# Fv mutants against the UPF0102 protein Spith_1087

Target, UPF0102 protein Spith_1087: MNRRAQGARGEEQAVSYLLAEGYRILERNFTGSAGEVDIIAVRGRTLVFVEVKSWKGFGMSDLEYALSPRKKERIVRTAREFLLRGGFDEERFDIRFDVVFIGRSGEVRHIPAAFDGTEDGTDCSGD

Starting antibody Fv, VH then VL: VH: QVQLKESGPDLVQPSQTLSLTCTVSGFSLTKYTVHWVRQPPGKGLEWVGTLHSVGVPFYNSALKSRLSISRDTSKNQVFLKLSSLETEDTAMYYCTRSIEGIFKDHGMDYWGQGTSVTVSS VL: DIQMTQTTSSLSASLGDRVTFSCRASQDVLGFLNWYQQKPDGTVKLLIFYAKNLESGVPSRFSGSGSGTDYSLTIANLEQEDFATYFCQQSLDNPWTFGSGTKLEIK

Computed backbone of the complex, before any changes:
């Protein structure tokens, strides 16, 4: 199975889930200098940066370890680039970082606020 | 060239089902979202519904019990079906597109010319 | 539903004038506000997206502004081709809703 095709189908399943939950999709695969964010979405006043992960299906590992501190840092820095480039008024939005897991059969597990945006470049971040 | 063109009957009777087709060219239905918007005579624009590029439809809550939006990506077509027609459904019907991406063109950037539908006896 | 109000149904102005169209939302739309031009033949064109961003190919005499519930479209140096009806539209929440439109008449 082509990894790009597999990842693209998982991302589409995450998009469909978010749309059904009332989110509007602002960007997909936004690339900045620090990294990439898979899905950027909004609902109400909350602006959400979403990482999509495939669920491996090996029983429960602690899901809090799905993202490395380095990956979280790259996501946060990329989100800052998005906000600056888009001219978003950060005073008017609540910023949230989520993970969406997609299972082999299309199961969706959404982890809202999976990590804190204070992890944007320090090794002492509160992940 | 990006184009959208609406087609369907121009005169229908109350209680019948309206079937409209939006034929697109110059872009992929799997990359762009298509919307239906209508304008009753002498009135403003009303969003009818949307078919998102991933294939998920959304409907105006006032119409959703009578409304179905679907597509055939191989034929570059988006379909609108509106059942149990009322005279208030008389309008110009437009299809239009959008894409996700705050740094790309946003909103409904290309519109069809519209097709006029009259619901009367 | 978020209601979009354009209280002025028509405006009259002369060529070369500066005109401003107003649009009010019933609740904060967080800048998710678009402006459209509809020509007399019914053709519709996007002018402004996300409150203030000019769509590609739209002349720089058009500009958008506002935040929260109050938004405006301004045309500087009005030209003959600007004779049209102007609609605002919020794209924050379903259903996406339009204002009733303001017709610009050149006199």
């Amino acid at each position: 199975m082509n990894r790009r095709a597999q990842g693209a189908r998982g991302e589409e399943q995450a998009v469909s889930y978010l749309l059904a939950e009332g989110y509007r999709i602002l960007e997909r695969n936004f690339t900045g200098s620090a990294g990439e964010v898979d899905i950027i979405a909004v609902r109400g006043r909350t602006l959400v940066f979403v990482e999509v992960k495939s669920w491996k299906g090996f029983g429960m590992s602690d899901l809090e370890y799905a993202l490395s501190p380095r990956k979280k840092e790259r996501i946060v820095r990329t989100a800052r680039e998005f906000l600056l480039r888009g001219g978003f008024d950060e005073e008017r939005f609540d910023i949230r970082f989520d993970v969406v897991f997609i299972g082999r059969s299309g199961e969706v597990r959404h982890i809202p606020a999976a990590f804190d945006g204070t992890e944007d470049g320090t090794d002492c971040s509160g992940d | 060239q990006v184009q959208l063109k609406e087609s369907g009957p121009d005169l229908v009777q109350p209680s019948q089902t309206l079937s409209l087709t939006c034929t697109v060219s110059g872009f992929s239905l799997t990359k762009y979202t298509v919307h239906w918007v209508r304008q009753p005579p002498g009135k403003g624009l009303e969003w009818v519904g949307t078919l998102h590029s991933v294939g998920v439809p959304f409907y105006n809550s006032a119409l959703k019990s009578r409304l179905s939006i679907s597509r055939d990506t191989s034929k570059n077509q988006v379909f609108l079906k509106l059942s149990s027609l009322e005279t208030e459904d008389t309008a110009m019907y437009y299809c239009t597109r959008s894409i996700e991406g705050i740094f790309k063109d946003h909103g409904m950037d290309y519109w069809g010319q519209g097709t006029s539908v009259t619901v009367s006896s | 539903d978020i209601q979009m109000t354009q209280t002025t149904s028509s405006l009259s102005a002369s060529l070369g004038d500066r005109v401003t169209f107003s649009c009010r939302a019933s609740q904060d739309v967080l800048g998710f506000l678009n402006w459209y031009q509809q020509k007399p033949d019914g053709t519709v064109k996007l002018l402004i997206f996300y409150a203030k961003n000019l769509e590609s190919g739209v002349p720089s005499r058009f500009s958008g502004s506002g935040s929260g519930t109050d938004y405006s479209l301004t045309i500087a140096n009005l030209e003959q081709e600007d004779f049209a009806t102007y609609f605002c539209q919020q794209s924050l929440d379903n259903p996406w809703t339009f204002g009733s439109g303001t017709k610009l008449e050149i006199k």

None of this has been tested at the bench: the structures and the outcomes alike are model predictions. Residues are numbered sequentially along each chain.

## CDR-L3 beside the target's R24

VL S91D — predicted call: better. In the starting design, S91 sat in CDR-L3 and met the target's R24 twice, through a backbone H-bond and through a side-chain H-bond. D91 kept the backbone H-bond and put a salt bridge where the serine's H-bond had been, while also packing against R24. The likely reason is charge: aspartate is negative and arginine positive, so the pair should attract more strongly than a neutral serine would. D91 was carried forward into the best design so far.

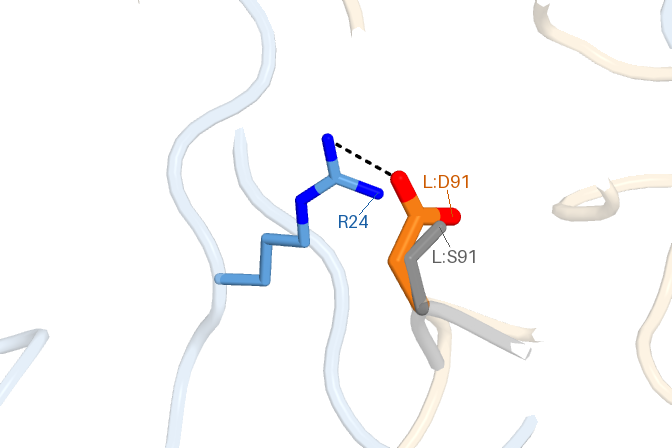
Close-up of VL S91D beside the target's R24, with the old side chain in gray, the new one in orange and the target's residue in blue. Here and below, any dashes link polar atoms that lie close in one sampled model; the text counts only contacts that most of the models share.

From what the model says, VL L92P likely has no effect on binding. L92 is the neighbor of D91 in CDR-L3, and in the best design so far it only grazed the target's V42 and G44. P92 packed against the target's R24 instead. Around it, D91 lost its backbone H-bond to R24 and its packing there, and VH H106 lost an H-bond to the same arginine. One reading is that L92 contributed little to begin with, and that the new contact roughly offset the losses nearby. The mutant was not adopted, so L92 stayed.

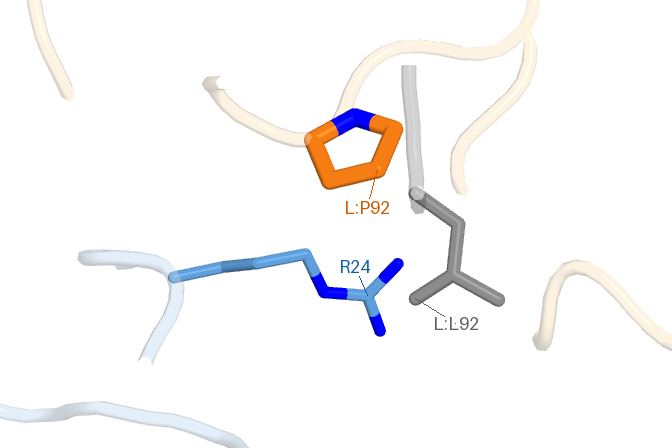
Close-up of VL L92P beside the target's R24, with the old binder laid onto the new pose.

## CDR-L1 over the target's R45, R92 and F93

With VL L30R, the association of this binder with the target seems to deteriorate, according to the model. L30, in CDR-L1, packed against the target's R45, R92 and F93. R30 still packed against R45 and F93 and gained a side-chain H-bond to the backbone of R92, but its positive charge now lay close to that of R45. Repulsion between like charges is the probable cause, and the extra H-bond did not appear to make up for it. This part of the target already carries two arginines, so it is a poor place for another positive side chain. L30 was kept.

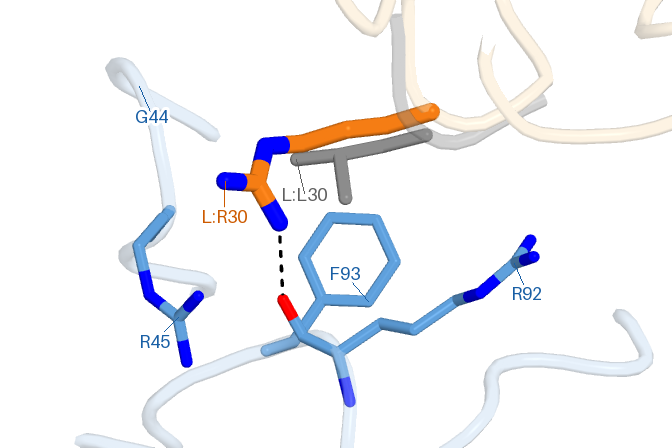
Close-up of VL L30R, with the target's G44, R45, R92 and F93.

## CDR-H3 along the target's E27, F30 and F82

VH F103L — predicted call: better. F103, in CDR-H3, packed against the target's F30, F82, R85 and G86. L103 is smaller and has no ring, yet it held on to F30, F82 and R85, giving up only G86. Its backbone also made an H-bond to the target's E27, and VL W96 came to pack against R24. The contacts suggest that a side chain smaller than phenylalanine suits this spot, since leucine kept most of the packing. L103 joined D91 in the best design so far.

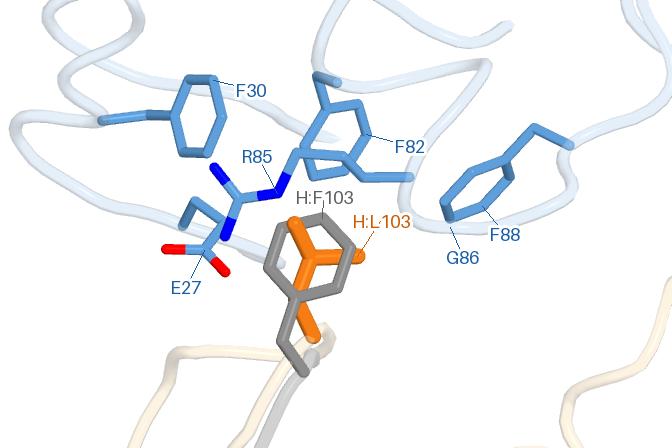
Close-up of VH F103L, with the target's E27, F30, F82, R85, G86 and F88.

From what the model says, VH T33N+E100D+G101R with VL P95L likely enhances binding. Two of these swaps were in CDR-H3 and at the interface. E100 had packed against the target's I25 and L26; D100 kept I25 and formed a salt bridge with R24. G101 had paired backbone to backbone with the target's L26; R101 kept that pairing and laid its side chain against E27, which has the opposite charge.

The other two swaps, N33 in CDR-H1 and L95 in CDR-L3, had no steady contact with the target, and neither did the residues they replaced. Elsewhere, VL N94 gained packing on R24 and a side-chain H-bond to the backbone of Y23, VH F58 packed against L19, and VL F32 let go of V42. Better charge matching at R24 and E27 is a reasonable guess at the cause, but the four swaps came together and none can be credited alone. All four were carried forward.

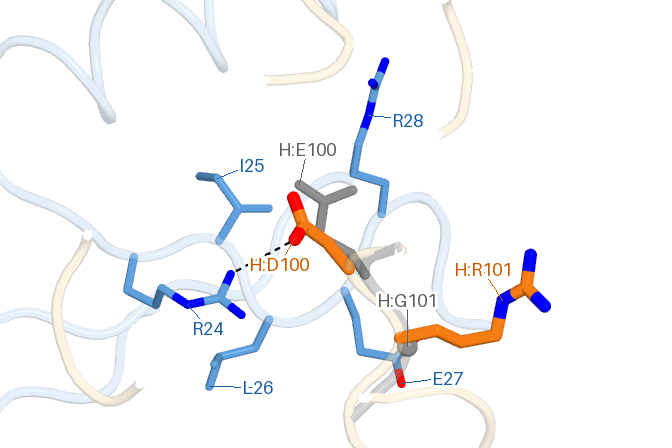
Close-up of VH E100D+G101R, with the target's R24, I25, L26, E27 and R28.

With VH I102L, the association of this binder with the target seems to hold, as modelled. I102 sits in the middle of CDR-H3. Its backbone bonded to the target's L26 and E27, and its side chain packed against L26, E27, F82 and F88. L102 kept the backbone H-bonds and the packing on L26 and F88, but lost E27 and F82. R101 also left E27, while VL Y50 picked up packing on G86 and an H-bond to its backbone. Isoleucine and leucine are the same size and equally greasy, which probably explains why so little changed. I102 stayed in the best design so far.

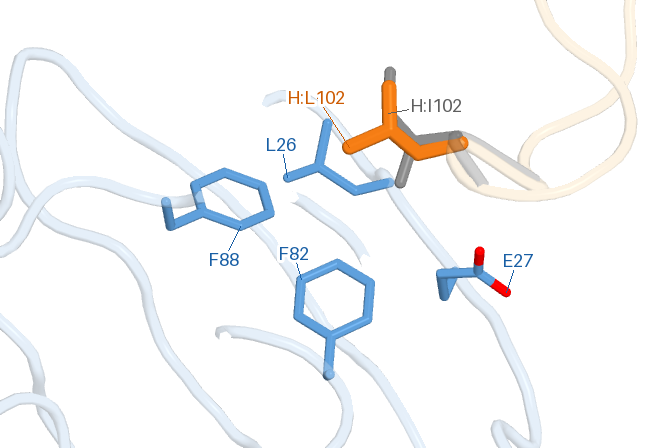
Close-up of VH I102L, with the target's L26, E27, F82 and F88.

## CDR-H2 over the target's L19

VH H52M — predicted call: no difference. H52, in CDR-H2, packed against the target's L19, a leucine on a helix. M52 packed against the same leucine, and no other contact was seen to change. Methionine is greasier than histidine and might have been expected to suit L19 better, but the model showed no such gain. H52 was retained.

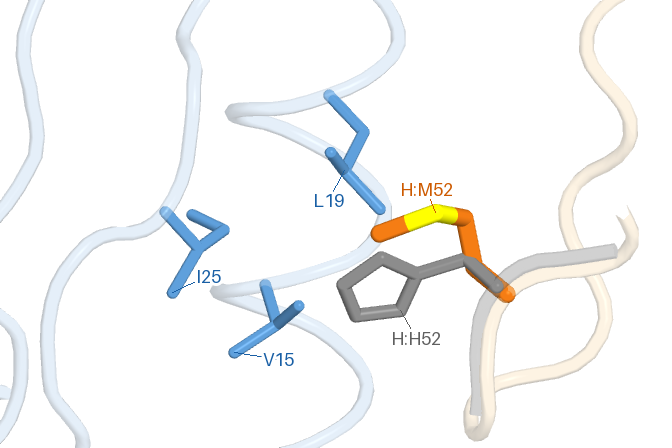
Close-up of VH H52M, with the target's V15, L19 and I25.

## CDR-H3 and CDR-L3 together around R24

From what the model says, VH I102M+K104D+H106N with VL D91S likely has no effect on binding. M102 kept the backbone H-bonds of I102 to the target's L26 and E27, and still packed against L26, F82 and F88. D104 had no steady contact, like K104 before it, and N106 only skimmed R24, as H106 had. S91 returned to a side-chain H-bond with R24 in place of the salt bridge, keeping its backbone H-bond.

The changes reached further than the swapped positions: D100 lost its salt bridge with R24, R101 lost its packing on E27, and VL F32 regained V42. Two salt bridges to R24 therefore vanished without a predicted cost. The contacts don't explain this, and because the swaps came as a set, one may have hidden the effect of another. None was adopted.

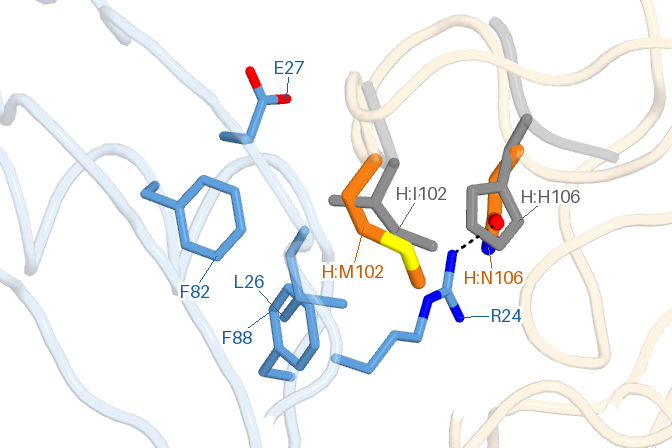
Close-up of VH I102M+H106N, with the target's R24, L26, E27, F82 and F88.

With VH L103N, the association of this binder with the target seems to hold in the prediction. L103 packed against the target's F30, F82 and R85 and made a backbone H-bond to E27. N103 touched only F82. The backbone H-bond from I102 to E27 went as well, along with R101's packing on E27. So many losses would normally suggest weaker binding, and the contacts don't show why the model saw none. The polar swap was not taken up, and L103 stayed.

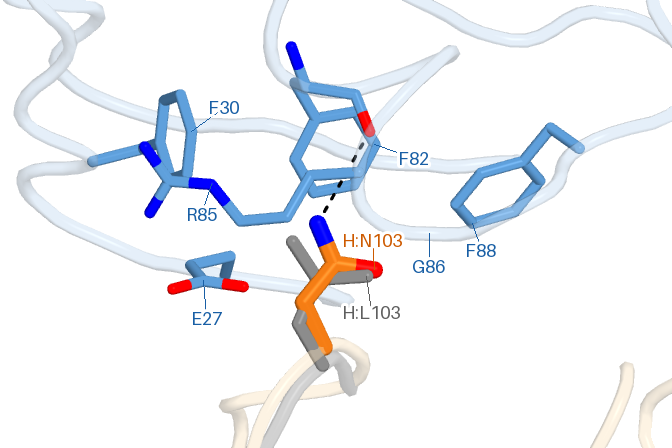
Close-up of VH L103N, with the target's E27, F30, F82, R85, G86 and F88.

## CDR-H2 with CDR-L1 and CDR-L3

VH S53D with VL D28E+F32Y+D93F — predicted call: far worse. Taken one at a time, the contacts looked harmless. D53, in CDR-H2, formed a salt bridge with the target's R28, which S53 had only brushed. E28, in CDR-L1, kept both salt bridges of D28, to R45 and R92. Y32 held L26 but exchanged the target's F93 for F88. In CDR-L3, the new phenylalanine at VL position 93 only grazed R24, as D93 had.

VH V56 lost S16 and VL L92 lost V42, while Y50 gained packing and an H-bond at G86. These small shifts don't account for so large a predicted drop. Removing the negative charge of D93 near R24 may have contributed, but nothing here separates the four swaps. The best design so far stood unchanged.

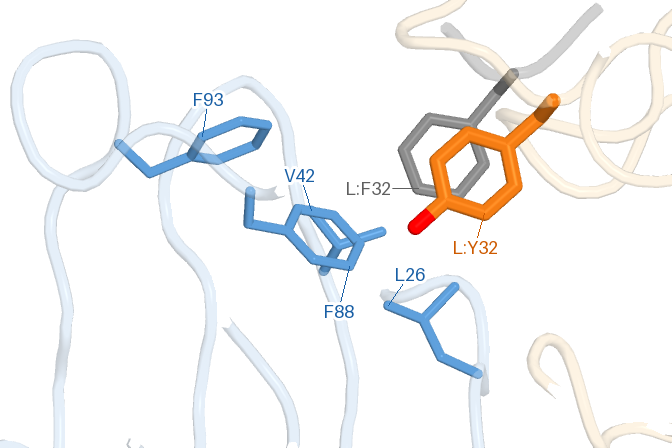
Close-up of VL F32Y, with the target's L26, V42, F88 and F93.

## CDR-H3 with the VL loops

From what the model says, VH D100P+L103F+D105N with VL D91S likely diminishes binding, and by a large margin. P100 lost the salt bridge of D100 with the target's R24 and only skimmed I25, L26 and E27. F103 kept the backbone H-bond to E27 and packed against F30, F82, R85 and G86, so it made no fewer contacts than L103. N105 touched nothing steadily, as D105 had not, and S91 gave an H-bond to R24 in place of a salt bridge.

R101 gained a salt bridge with E27, but I102 lost its packing on L26, and VL L92 lost V42. The removal of two acids facing R24 is a plausible cause, though the set doesn't show how much each swap mattered. None was carried forward.

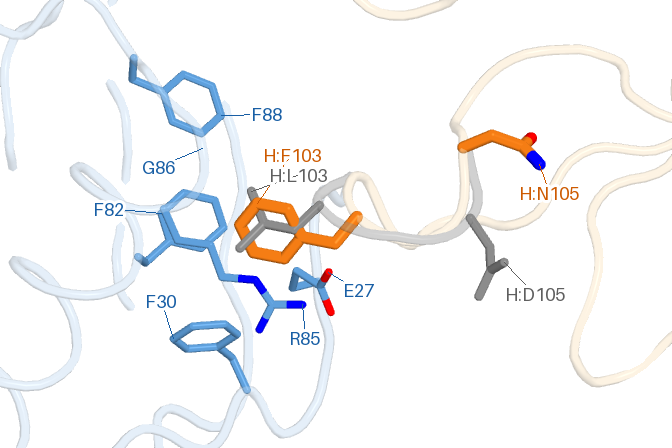
Close-up of VH L103F+D105N, with the target's E27, F30, F82, R85, G86 and F88.

With VH D100I and VL F32I+L92Y+N94G, the association of this binder with the target seems to deteriorate badly, by the model's account. The prediction did not settle on a reliable placement for the mutant, so its new contacts can't be read. What was at stake is clearer. D100 held a salt bridge with the target's R24 and packed on I25, F32 packed on L26 and F93, L92 packed on V42, and N94 made an H-bond to the backbone of Y23 while packing on R24. Isoleucine has no charge to offer R24 and glycine has no side chain to replace N94's, so lost contacts are a likely part of the story. The four effects can't be separated, and the earlier residues all stayed.

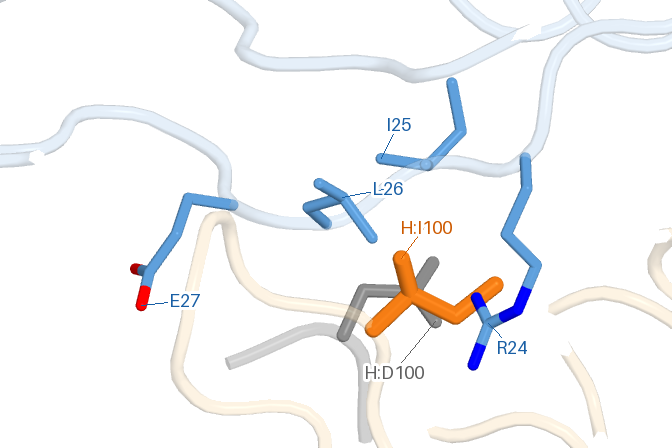
Close-up of VH D100I, the mutant laid onto the earlier design's pose, with the target's R24, I25, L26 and E27.

VH D100P — predicted call: worse. This time the swap stood alone. P100 lost the salt bridge with the target's R24 and the firm packing on I25, and merely brushed I25, L26 and E27. VH H106 gained an H-bond to R24 and VL D91 packed against it, but this did not seem to compensate. The simplest inference is that proline, being uncharged, can't replace aspartate's attraction to R24. D100 was kept.

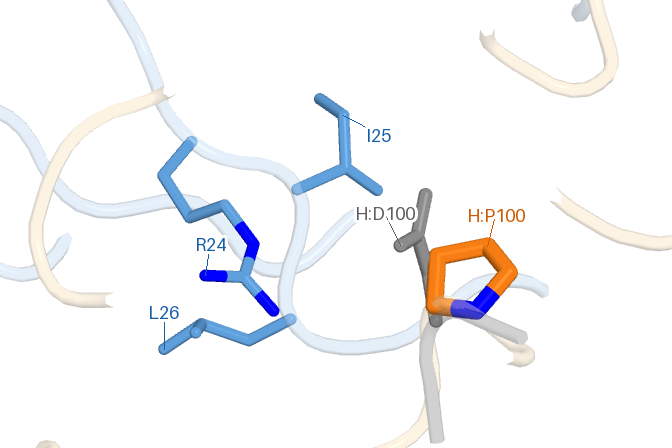
Close-up of VH D100P, with the target's R24, I25 and L26.

From what the model says, VH H106N likely has no effect on binding. H106, near the end of CDR-H3, only grazed the target's R24. N106 made an H-bond to it, and VL D91 packed against it too, but D100 lost its salt bridge with the same arginine. The gains and the loss all fell on R24 and may have balanced out. H106 remained in place.

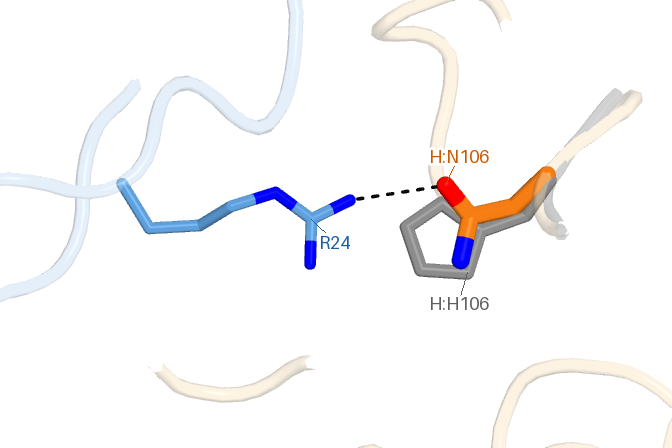
Close-up of VH H106N beside the target's R24.

## CDR-L2 by the target's F88

With VL Y50P, the association of this binder with the target seems to hold, the model suggests. Y50, in CDR-L2, packed against the target's F88, and P50 had no steady contact at all. VH H106 gained an H-bond to R24, and R101 lost its packing on E27. VH I102 also packs on F88 in the best design so far, so the tyrosine's contact may have been partly redundant. Y50 was retained all the same.

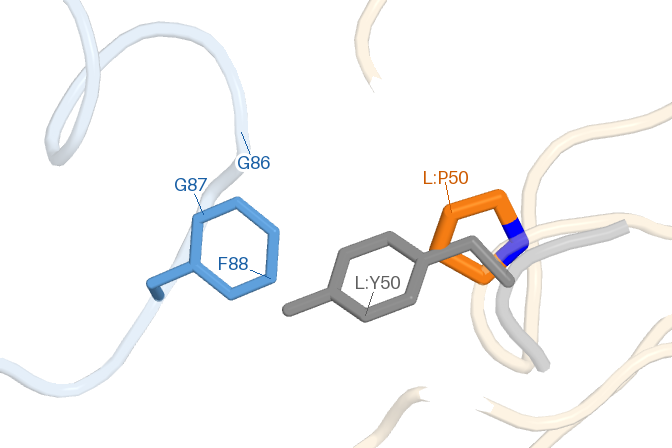
Close-up of VL Y50P, with the target's G86, G87 and F88.

## CDR-H3 and the tip of CDR-L3

VH D100P+I102V with VL D93P+N94H — predicted call: far worse. As modelled, the mutant had no trustworthy placement, so its new contacts remain unknown. The swaps put at risk D100's salt bridge with the target's R24, I102's packing on L26, E27, F82 and F88, and N94's H-bond to the backbone of Y23. D93 had only grazed R24. D100P was predicted to be harmful by itself, though less severely, so the other swaps may have added to the damage. The best design so far was left as it was.

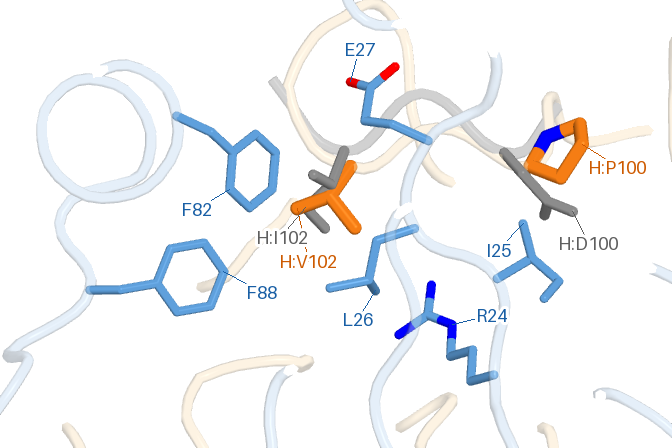
Close-up of VH D100P+I102V, with the target's R24, I25, L26, E27, F82 and F88.

From what the model says, VH L103I likely has no effect on binding. I103 kept the backbone H-bond of L103 to the target's E27 and its packing on F82 and R85, losing only F30. The two side chains are equally greasy and the same size, which probably explains the similar result. L103 stayed.

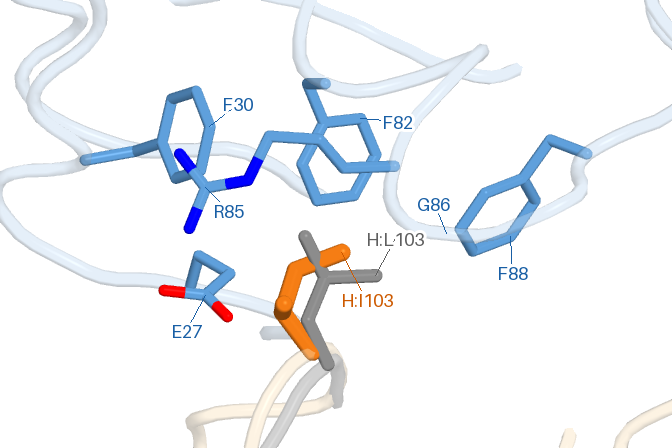
Close-up of VH L103I, with the target's E27, F30, F82, R85, G86 and F88.

## The best design overall

The best design overall was the one carrying VH T33N+E100D+G101R+F103L and VL S91D+P95L. It was predicted to be far better than the starting design, with a confidently modelled interface.

Final design, VH then VL: VH: QVQLKESGPDLVQPSQTLSLTCTVSGFSLTKYNVHWVRQPPGKGLEWVGTLHSVGVPFYNSALKSRLSISRDTSKNQVFLKLSSLETEDTAMYYCTRSIDRILKDHGMDYWGQGTSVTVSS VL: DIQMTQTTSSLSASLGDRVTFSCRASQDVLGFLNWYQQKPDGTVKLLIFYAKNLESGVPSRFSGSGSGTDYSLTIANLEQEDFATYFCQQDLDNLWTFGSGTKLEIK

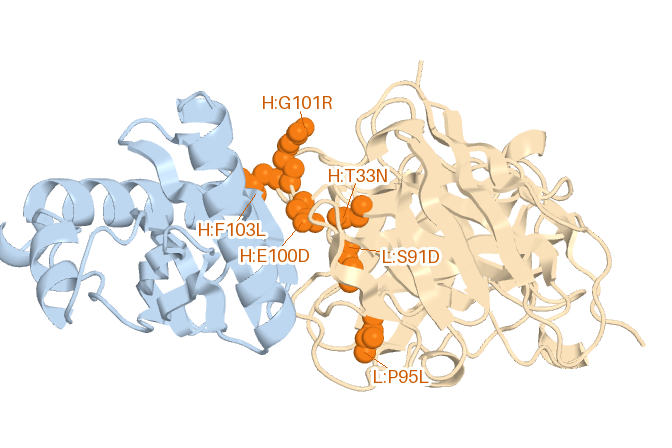
The whole final complex, with the target in pale blue, the binder in pale orange and the side chains that differ from the start as orange spheres.

## What this target wants from a binder

The predictions favor a CDR-H3 that runs along the target's L26 and E27 through backbone H-bonds, with side chains chosen to match what lies on either side. At VH position 100 they favor aspartate, which can pair with R24; proline there was predicted to be worse even alone. At 101, arginine can lie against E27, though its benefit was never isolated. At 102, a greasy side chain such as isoleucine or leucine suits L26 and F88. At 103, leucine was favored over phenylalanine, while isoleucine and asparagine scarcely changed the prediction, so modest size seems to matter more there than greasiness.

On VL, an acid at 91 suited R24 in the starting design, but a later return to serine among other swaps carried no predicted cost, so its value in the final design is uncertain. D28 faces R45 and R92 with the right charge, and L30 beside it should not become positive. F32, D93 and N94 were changed only in sets that fared far worse, which is a reason for caution rather than proof that each is needed. Position 50 appears tolerant, as does 92 when changed to proline alone.

CDR-H2 lies over the helix holding E12, V15, S16 and L19, where V54, V56 and F58 supply greasy contacts that were never varied. H52 could become methionine with no predicted change.

Overall, the predictions favor negative charge toward R24, R45 and R92, and greasy side chains over L19, L26 and F82. They advise against positive charge near R45 and against giving up the acid at VH 100.